# Substitutions in a minibinder against single-stranded DNA-binding protein

A tyrosine lies exposed on a β-sheet of single-stranded DNA-binding protein, offering a flat aromatic face among isoleucine, leucine and glutamine side chains. That surface was the target of a 75-residue helical minibinder. All structures and effects on binding described here were computed, and none was measured.

Target sequence: MASVNKVILIGNLGQPPDVRITNSGSKVAEISLATTSYFTRDNERVEKTQWHTVTLWNKLAEIVERYTGKGSSVYIEGRLETEKWQDQNGQNRYTTKVIAESIQLLGSNTRR

Starting binder: DDDEEEGLTPEERAEFERMYRVFRAEAAKNPNADPVEIVRIAIRLLREAKERNPALARVYARAVRLELRRHGLLQ

Structure prediction before any mutation:
Amino acid sequence: MASVNKVILIGNLGQPPDVRITNSGSKVAEISLATTSYFTRDNERVEKTQWHTVTLWNKLAEIVERYTGKGSSVYIEGRLETEKWQDQNGQNRYTTKVIAESIQLLGSNTRR
Amino acid sequence: DDDEEEGLTPEERAEFERMYRVFRAEAAKNPNADPVEIVRIAIRLLREAKERNPALARVYARAVRLELRRHGLLQ
């Protein structure tokens, strides 16, 4: 049995990683990653930014904790996961996030 | 510290410039490359450079980041 679930992102962190240790002792980080697309409409350049929630585990979590902050650039390969949960009214809710499988650090633009 | 070219030693500057030149040469082989192909080239070259000289990983990453920005693929 085989399927393809692959996400490739390159972009910038909007804030420092949110890092915690789970009850089982695993390290988990969450980053908010901005990607920006450009297109032309009526001879004008239009910019569109999308925000992605990326979850990183264990060694990947340690890397972003140690080496990234607001504005850092990263390349991410990962997969989509959708989490189903019920709100207080019993309605099904769905949250989709990216689970990182690899990262490349690209540095930061924190400068003039 | 992630400032541009300021503070680079002569060796670091030479490696920064080599990375930049290699990336542009690879990209020129496929002038109609779409954004995904450009990113793949950049990431492959970065990985190869870091394997050859891990101590300069930040220098190589800086060069790749600037080149990706030139292509509009990174802020």

In the starting model, V39 and I43 of the binder's second helix rested against that tyrosine, Y75, and reached target I10 and Q104, respectively. Binder K50 hydrogen-bonded to Q104. From helix 3, A61 met target L106, while R65 bonded to the backbone of target L106 and S108. In the binder's tail, L74 covered target I10, G11 and S73, and Q75 bonded to target T36, Y38 and E47. Binder D3 formed a salt bridge with target R111.

Each variant was built on the best design so far and compared with it. All substitutions were in the binder.

## E6→K/L68→R

E6→K/L68→R was predicted to hurt binding severely and was dropped. Loop residue E6 had no lasting contact, and L68 in helix 3 had grazed target I10 and L106. The variant could not be placed reliably. A charge beside that hydrophobic pair was a plausible cause, although the two substitutions were not separated.

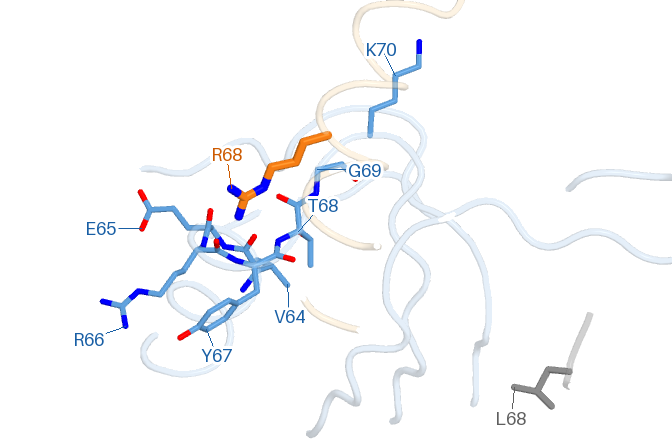
L68→R overlaid on the earlier pose, with the old side chain gray, the new one orange and target residues V64 through K70 blue. Throughout, dashed lines are the polar contacts of just the one model drawn; some don't hold up in repeat predictions, and the text doesn't count them.

## D2→E

D2→E left the binder about as sticky as before in the prediction and was not kept. The aspartate, in the N-terminal loop, had brushed target N109. Glutamate preserved the charge but found no regular partner, suggesting that this contact mattered little.

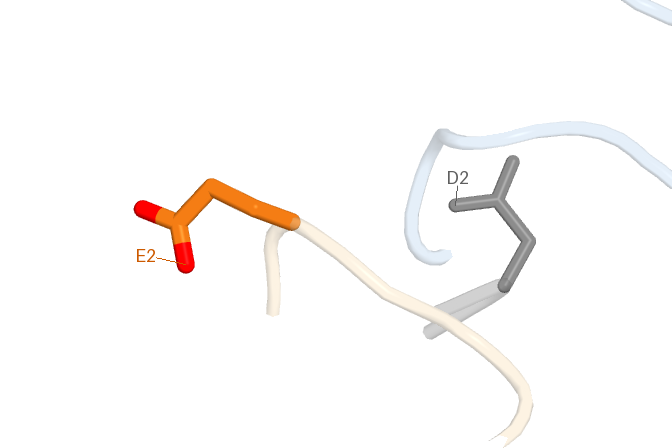
D2→E, with the old binder overlaid on the new pose and no target residue near enough to draw.

## A61→Q

A61→Q gave a better predicted binder and became the best design so far. Like alanine, glutamine sat against target L106, but its amide also reached from helix 3 to hydrogen-bond with the backbone of target L105. Satisfying an exposed backbone group probably helped. Elsewhere, binder L46 settled onto target Q104, while binder L74 lost its packing against target I10.

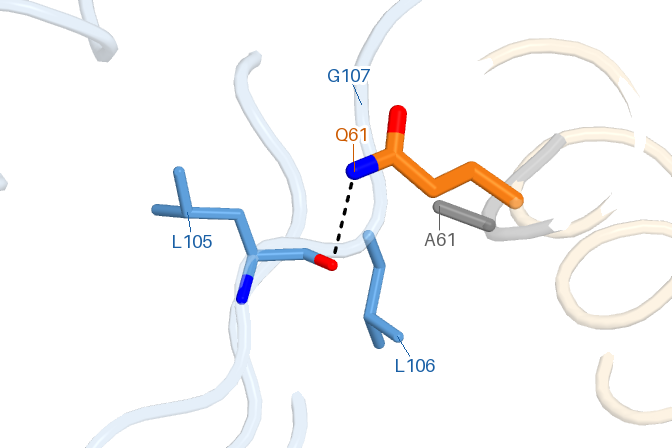
A61→Q beside target L105, L106 and G107.

## Q61→Y/R65→L

With Q61→Y/R65→L, the binder's computed hold was far weaker, and the pair was discarded. These helix 3 residues had supplied hydrogen bonds to the target backbone at L105, L106 and S108. No dependable pose emerged afterward. Leucine's side chain cannot make such bonds, and tyrosine may have been too bulky, but either could have been responsible.

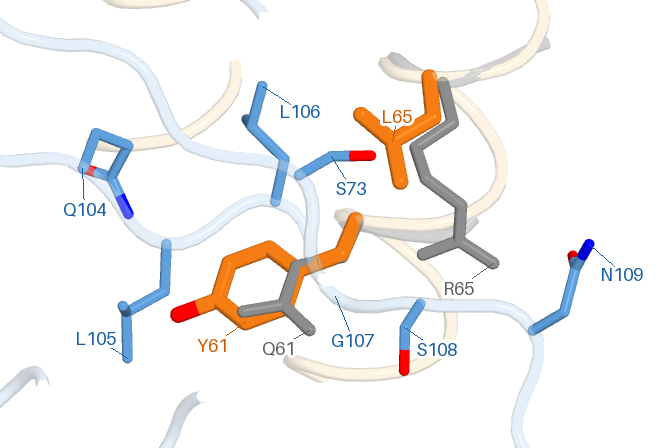
Q61→Y/R65→L superimposed on the earlier pose, with target S73 and Q104 through N109.

## E4→N

E4→N seemed not to matter for predicted binding and was left behind. The glutamate had only skimmed target N109, and the neutral asparagine made no persistent contact. The charge at this loop position appeared dispensable.

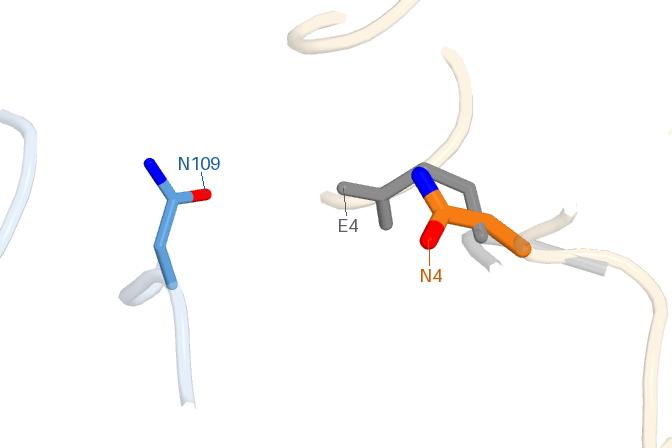
E4→N with target N109.

## R40→L/V59→K

R40→L/V59→K made the modelled binder much less sticky and was rejected. R40, in helix 2, had lightly touched target I8, Y75 and E77; leucine grazed only the first two. Position 59, in helix 3, had no stable target contact with either side chain.

Binder Q61 lost its bond to target L105, although binder R47, L74 and Q75 gained contacts with target E77, I10 and N12, respectively. Removing a positive charge near E77 may have hurt, or lysine may have disturbed the binder's own packing.

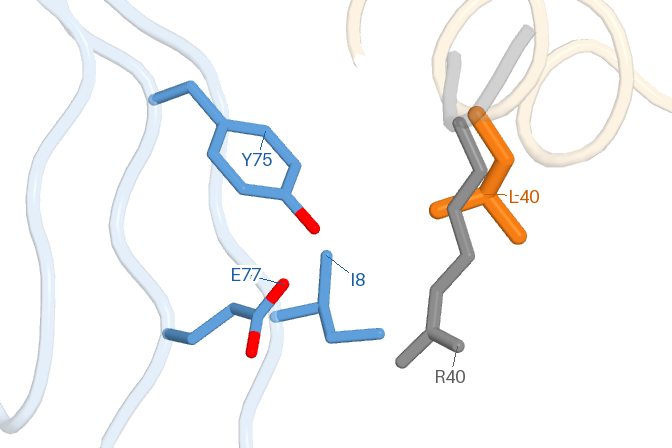
R40→L with target I8, Y75 and E77.

## A42→I

A42→I was expected to bind better than the best design so far and was carried forward with A61→Q. Neither side chain at this helix 2 position made sustained contact with the target, but binder L68 now packed against target I10. The benefit was presumably indirect, perhaps from the larger side chain filling space between the binder's helices.

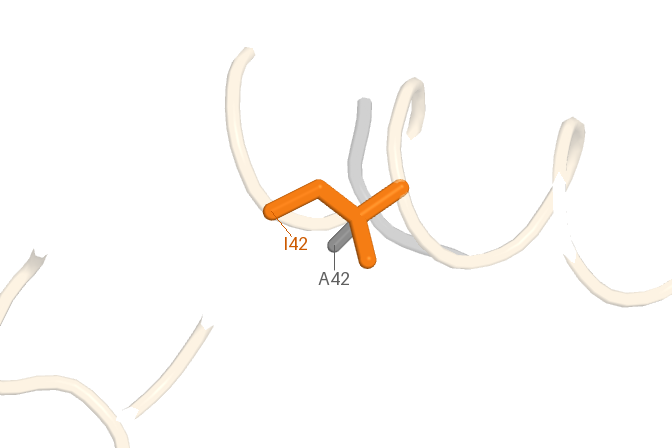
A42→I, with no target residue close enough to show.

## R58→Q/Q75→N

In the R58→Q/Q75→N variant, the predicted hold was essentially unchanged, and neither substitution was retained. R58, in helix 3, had made a glancing contact with target R112 that glutamine lacked. At the binder's C terminus, the shorter asparagine still lay against target T36 but gave up the hydrogen bond to it. That bond did not appear essential.

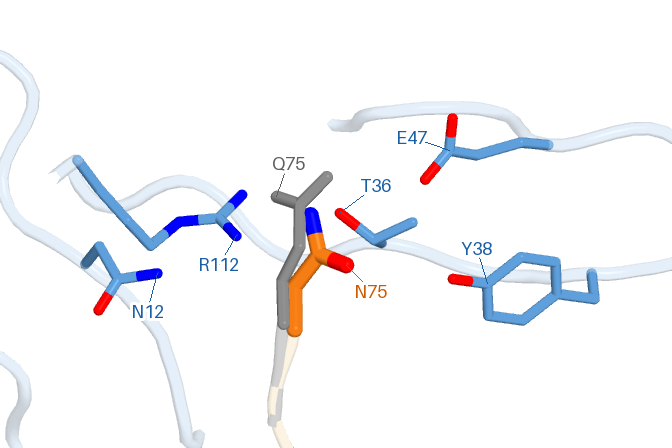
Q75→N with target N12, T36, Y38, E47 and R112.

## R69→M/Q75→N

R69→M/Q75→N appeared to hurt binding in the calculation and was set aside. At position 69 in helix 3, methionine brushed target N109 much as arginine had. Binder N75 this time hydrogen-bonded to target T36 and Y38 and, through its backbone, to N12. Binder R47 gained a salt bridge to target E77, but binder I43 lost its packing with target Q104, and binder Q61 its bond to target L105.

Because Q75→N had been tolerated alongside R58→Q, suspicion fell on R69→M, though its own contacts offered no explanation.

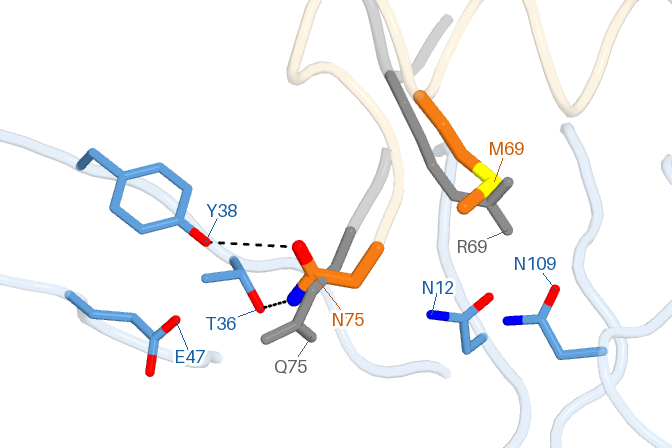
R69→M/Q75→N with target N12, T36, Y38, E47 and N109.

## Q61→W/R65→L

Q61→W/R65→L rendered the binder far less sticky in the prediction and was dropped. Binder Q61 and R65 had lined the target from L105 to N109, bonding mostly to its backbone, and their replacement left no trustworthy pose. As with Q61→Y/R65→L, an aromatic ring paired with leucine seemed a poor match for exposed peptide groups.

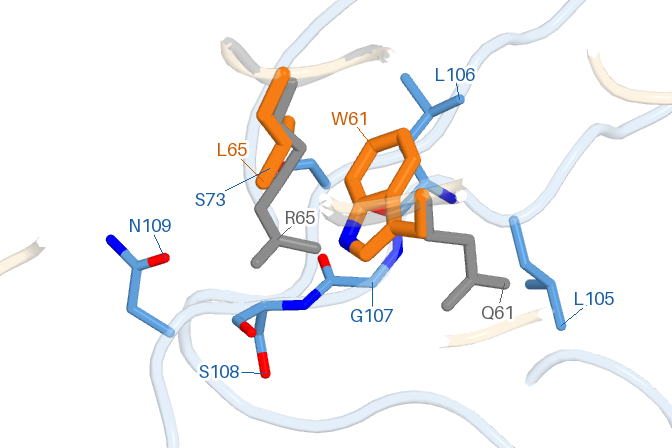
Q61→W/R65→L overlaid on the earlier pose, with target S73 and L105 through N109.

## I43→L

I43→L produced a far poorer predicted binder than the best design so far and was not kept. Leucine still lay against target Y75 and Q104, but its helix 2 neighbours L46 and K50 lost their packing and hydrogen bond, respectively, with Q104. Binder R40 gained a salt bridge to target E77. Since the two side chains are isomers, shape was the likely issue: moving the branch outward may have changed how the helix sat on the sheet.

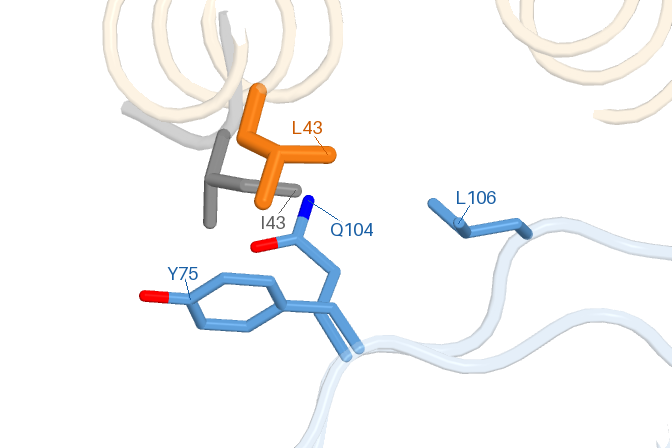
I43→L with target Y75, Q104 and L106.

## R65→A

With R65→A, the modelled hold was weaker, so arginine stayed. It had stretched along target L106, G107 and S108, bonding to their backbone at L106 and S108 and also to N109. Alanine scarcely reached L106, and binder Q61 lost its bond to target L105. This variant isolated position 65, where length and hydrogen-bond donors both seemed useful.

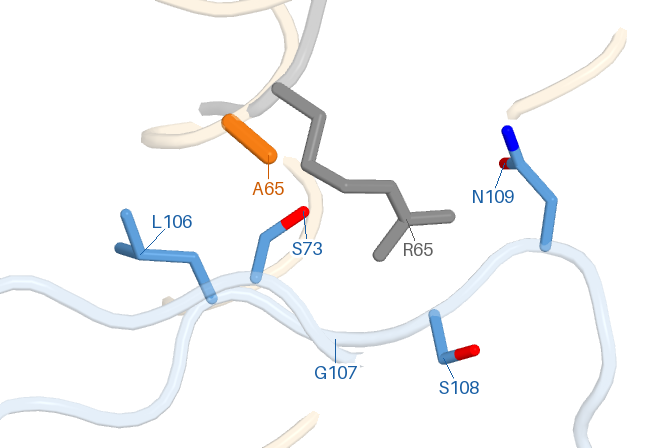
R65→A with target S73 and L106 through N109.

## R58→A/L74→P

R58→A/L74→P was computed to impair binding and was discarded. Alanine lost the faint contact with target R112. Binder L74 had nestled against target I10 and S73, whereas proline only skimmed I10 and T36. The pose shifted: binder R65 lost its packing with target G107 and S108, and binder Q75 its bond to T36, although binder R40 paired with target E77. Position 58 had already tolerated glutamine, so the short, rigid proline was the likelier cause.

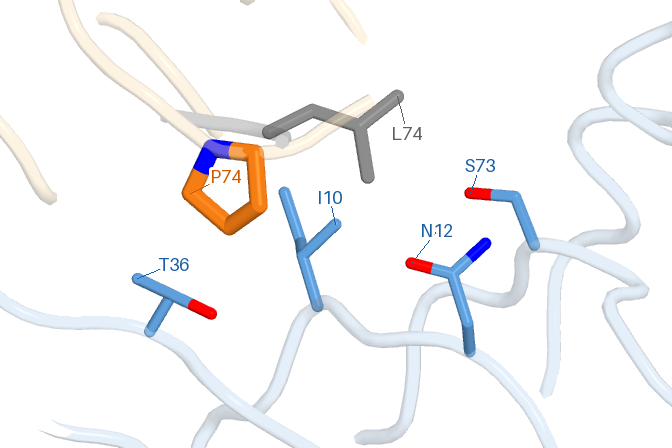
L74→P with target I10, N12, T36 and S73.

## L68→M

L68→M made the binder less sticky in the model, and leucine was retained. Leucine had rested on target I10, while methionine reached both I10 and L106, so the contacts did not explain the loss. Methionine's greater flexibility may have carried a cost.

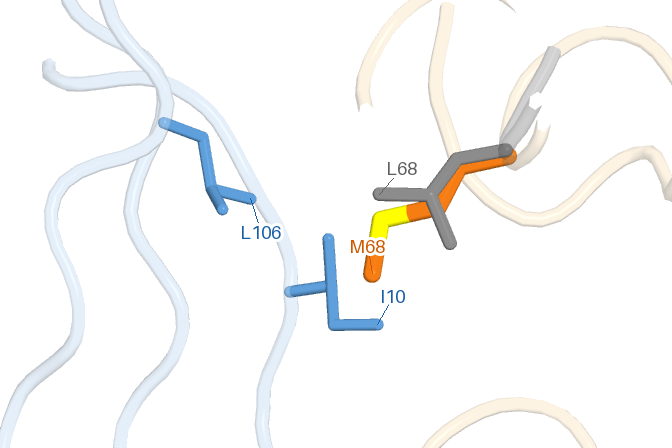
L68→M with target I10 and L106.

## V39→A/K50→Q

V39→A/K50→Q was predicted to be a better binder, and both substitutions were kept. Alanine only grazed target I10 and Y75, where valine had packed, and glutamine brushed target Q104 without lysine's hydrogen bond. Meanwhile, binder R40 formed a salt bridge with target E77, and binder R47 lay against Q104 and bonded to it. Binder R65 lost its bond to target N109. Shorter side chains may have let helix 2 engage its arginines better, but neither substitution could be credited alone.

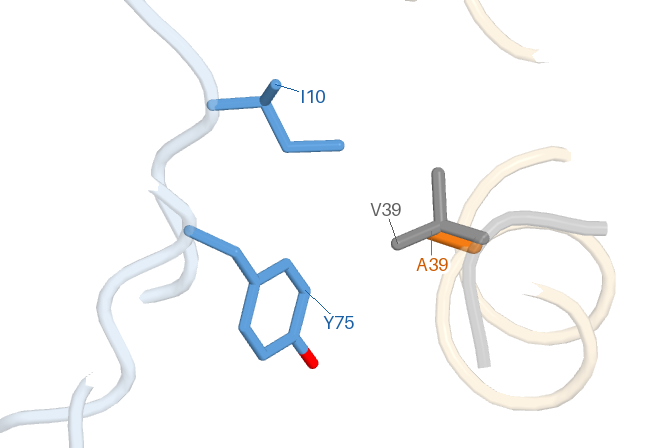
V39→A with target I10 and Y75.

## D1→Q

In the D1→Q variant, the computed hold was about the same, and aspartate stayed. Neither residue engaged the target consistently, which probably explained the indifference to charge at the binder's N terminus.

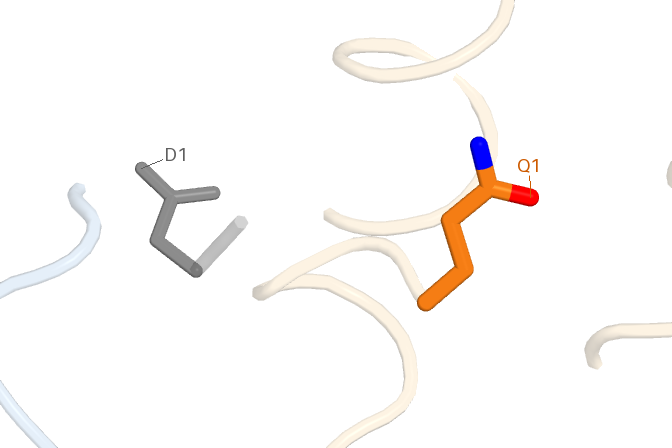
D1→Q, with the old binder superimposed on the new pose and no target residue within drawing range.

## V39→A/A42→I/K50→Q/A61→Q

The best design overall carried these four substitutions. It was predicted to bind far better than the start, and its interface was modelled with confidence.

Final binder: DDDEEEGLTPEERAEFERMYRVFRAEAAKNPNADPVEIARIIIRLLREAQERNPALARVYQRAVRLELRRHGLLQ

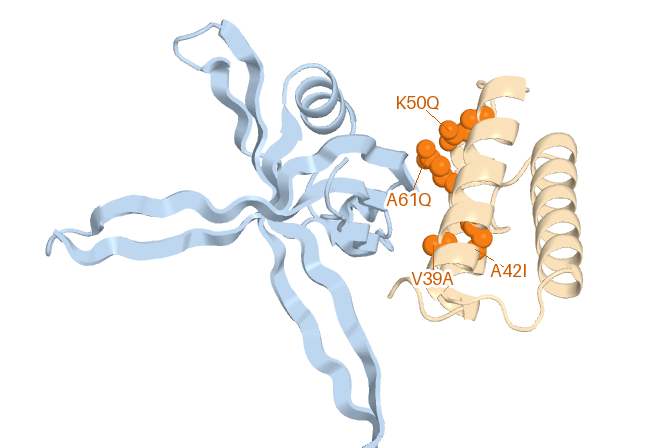
The final complex, with the target pale blue, the binder pale orange and the side chains from V39→A/A42→I/K50→Q/A61→Q as orange spheres.

On binder helix 2, the predictions favored β-branched I43 against target Y75 and Q104, with hydrophobic L46 and hydrogen-bonding R47 also meeting Q104, and positive R40 opposite target E77. Isoleucine was preferred to alanine at binder position 42, and A39 and Q50 were favored as a pair.

On helix 3, they favored long polar side chains: Q61 against target L106, R65 bonded to the target backbone at L106 and S108, and R69 bonded to target N109. The earlier bond from Q61 to target L105 was not among the final contacts. Binder L68 and L74 supplied leucines over target I10, while binder Q75 offered an amide to target T36 and E47.

The predictions disfavored leucine at binder position 43, alanine at 65 and methionine at 68. They also disfavored an aromatic at 61 combined with leucine at 65, and the pairs containing L68→R, R40→L, R69→M or L74→P. Single substitutions in the binder's acidic N terminus made little predicted difference.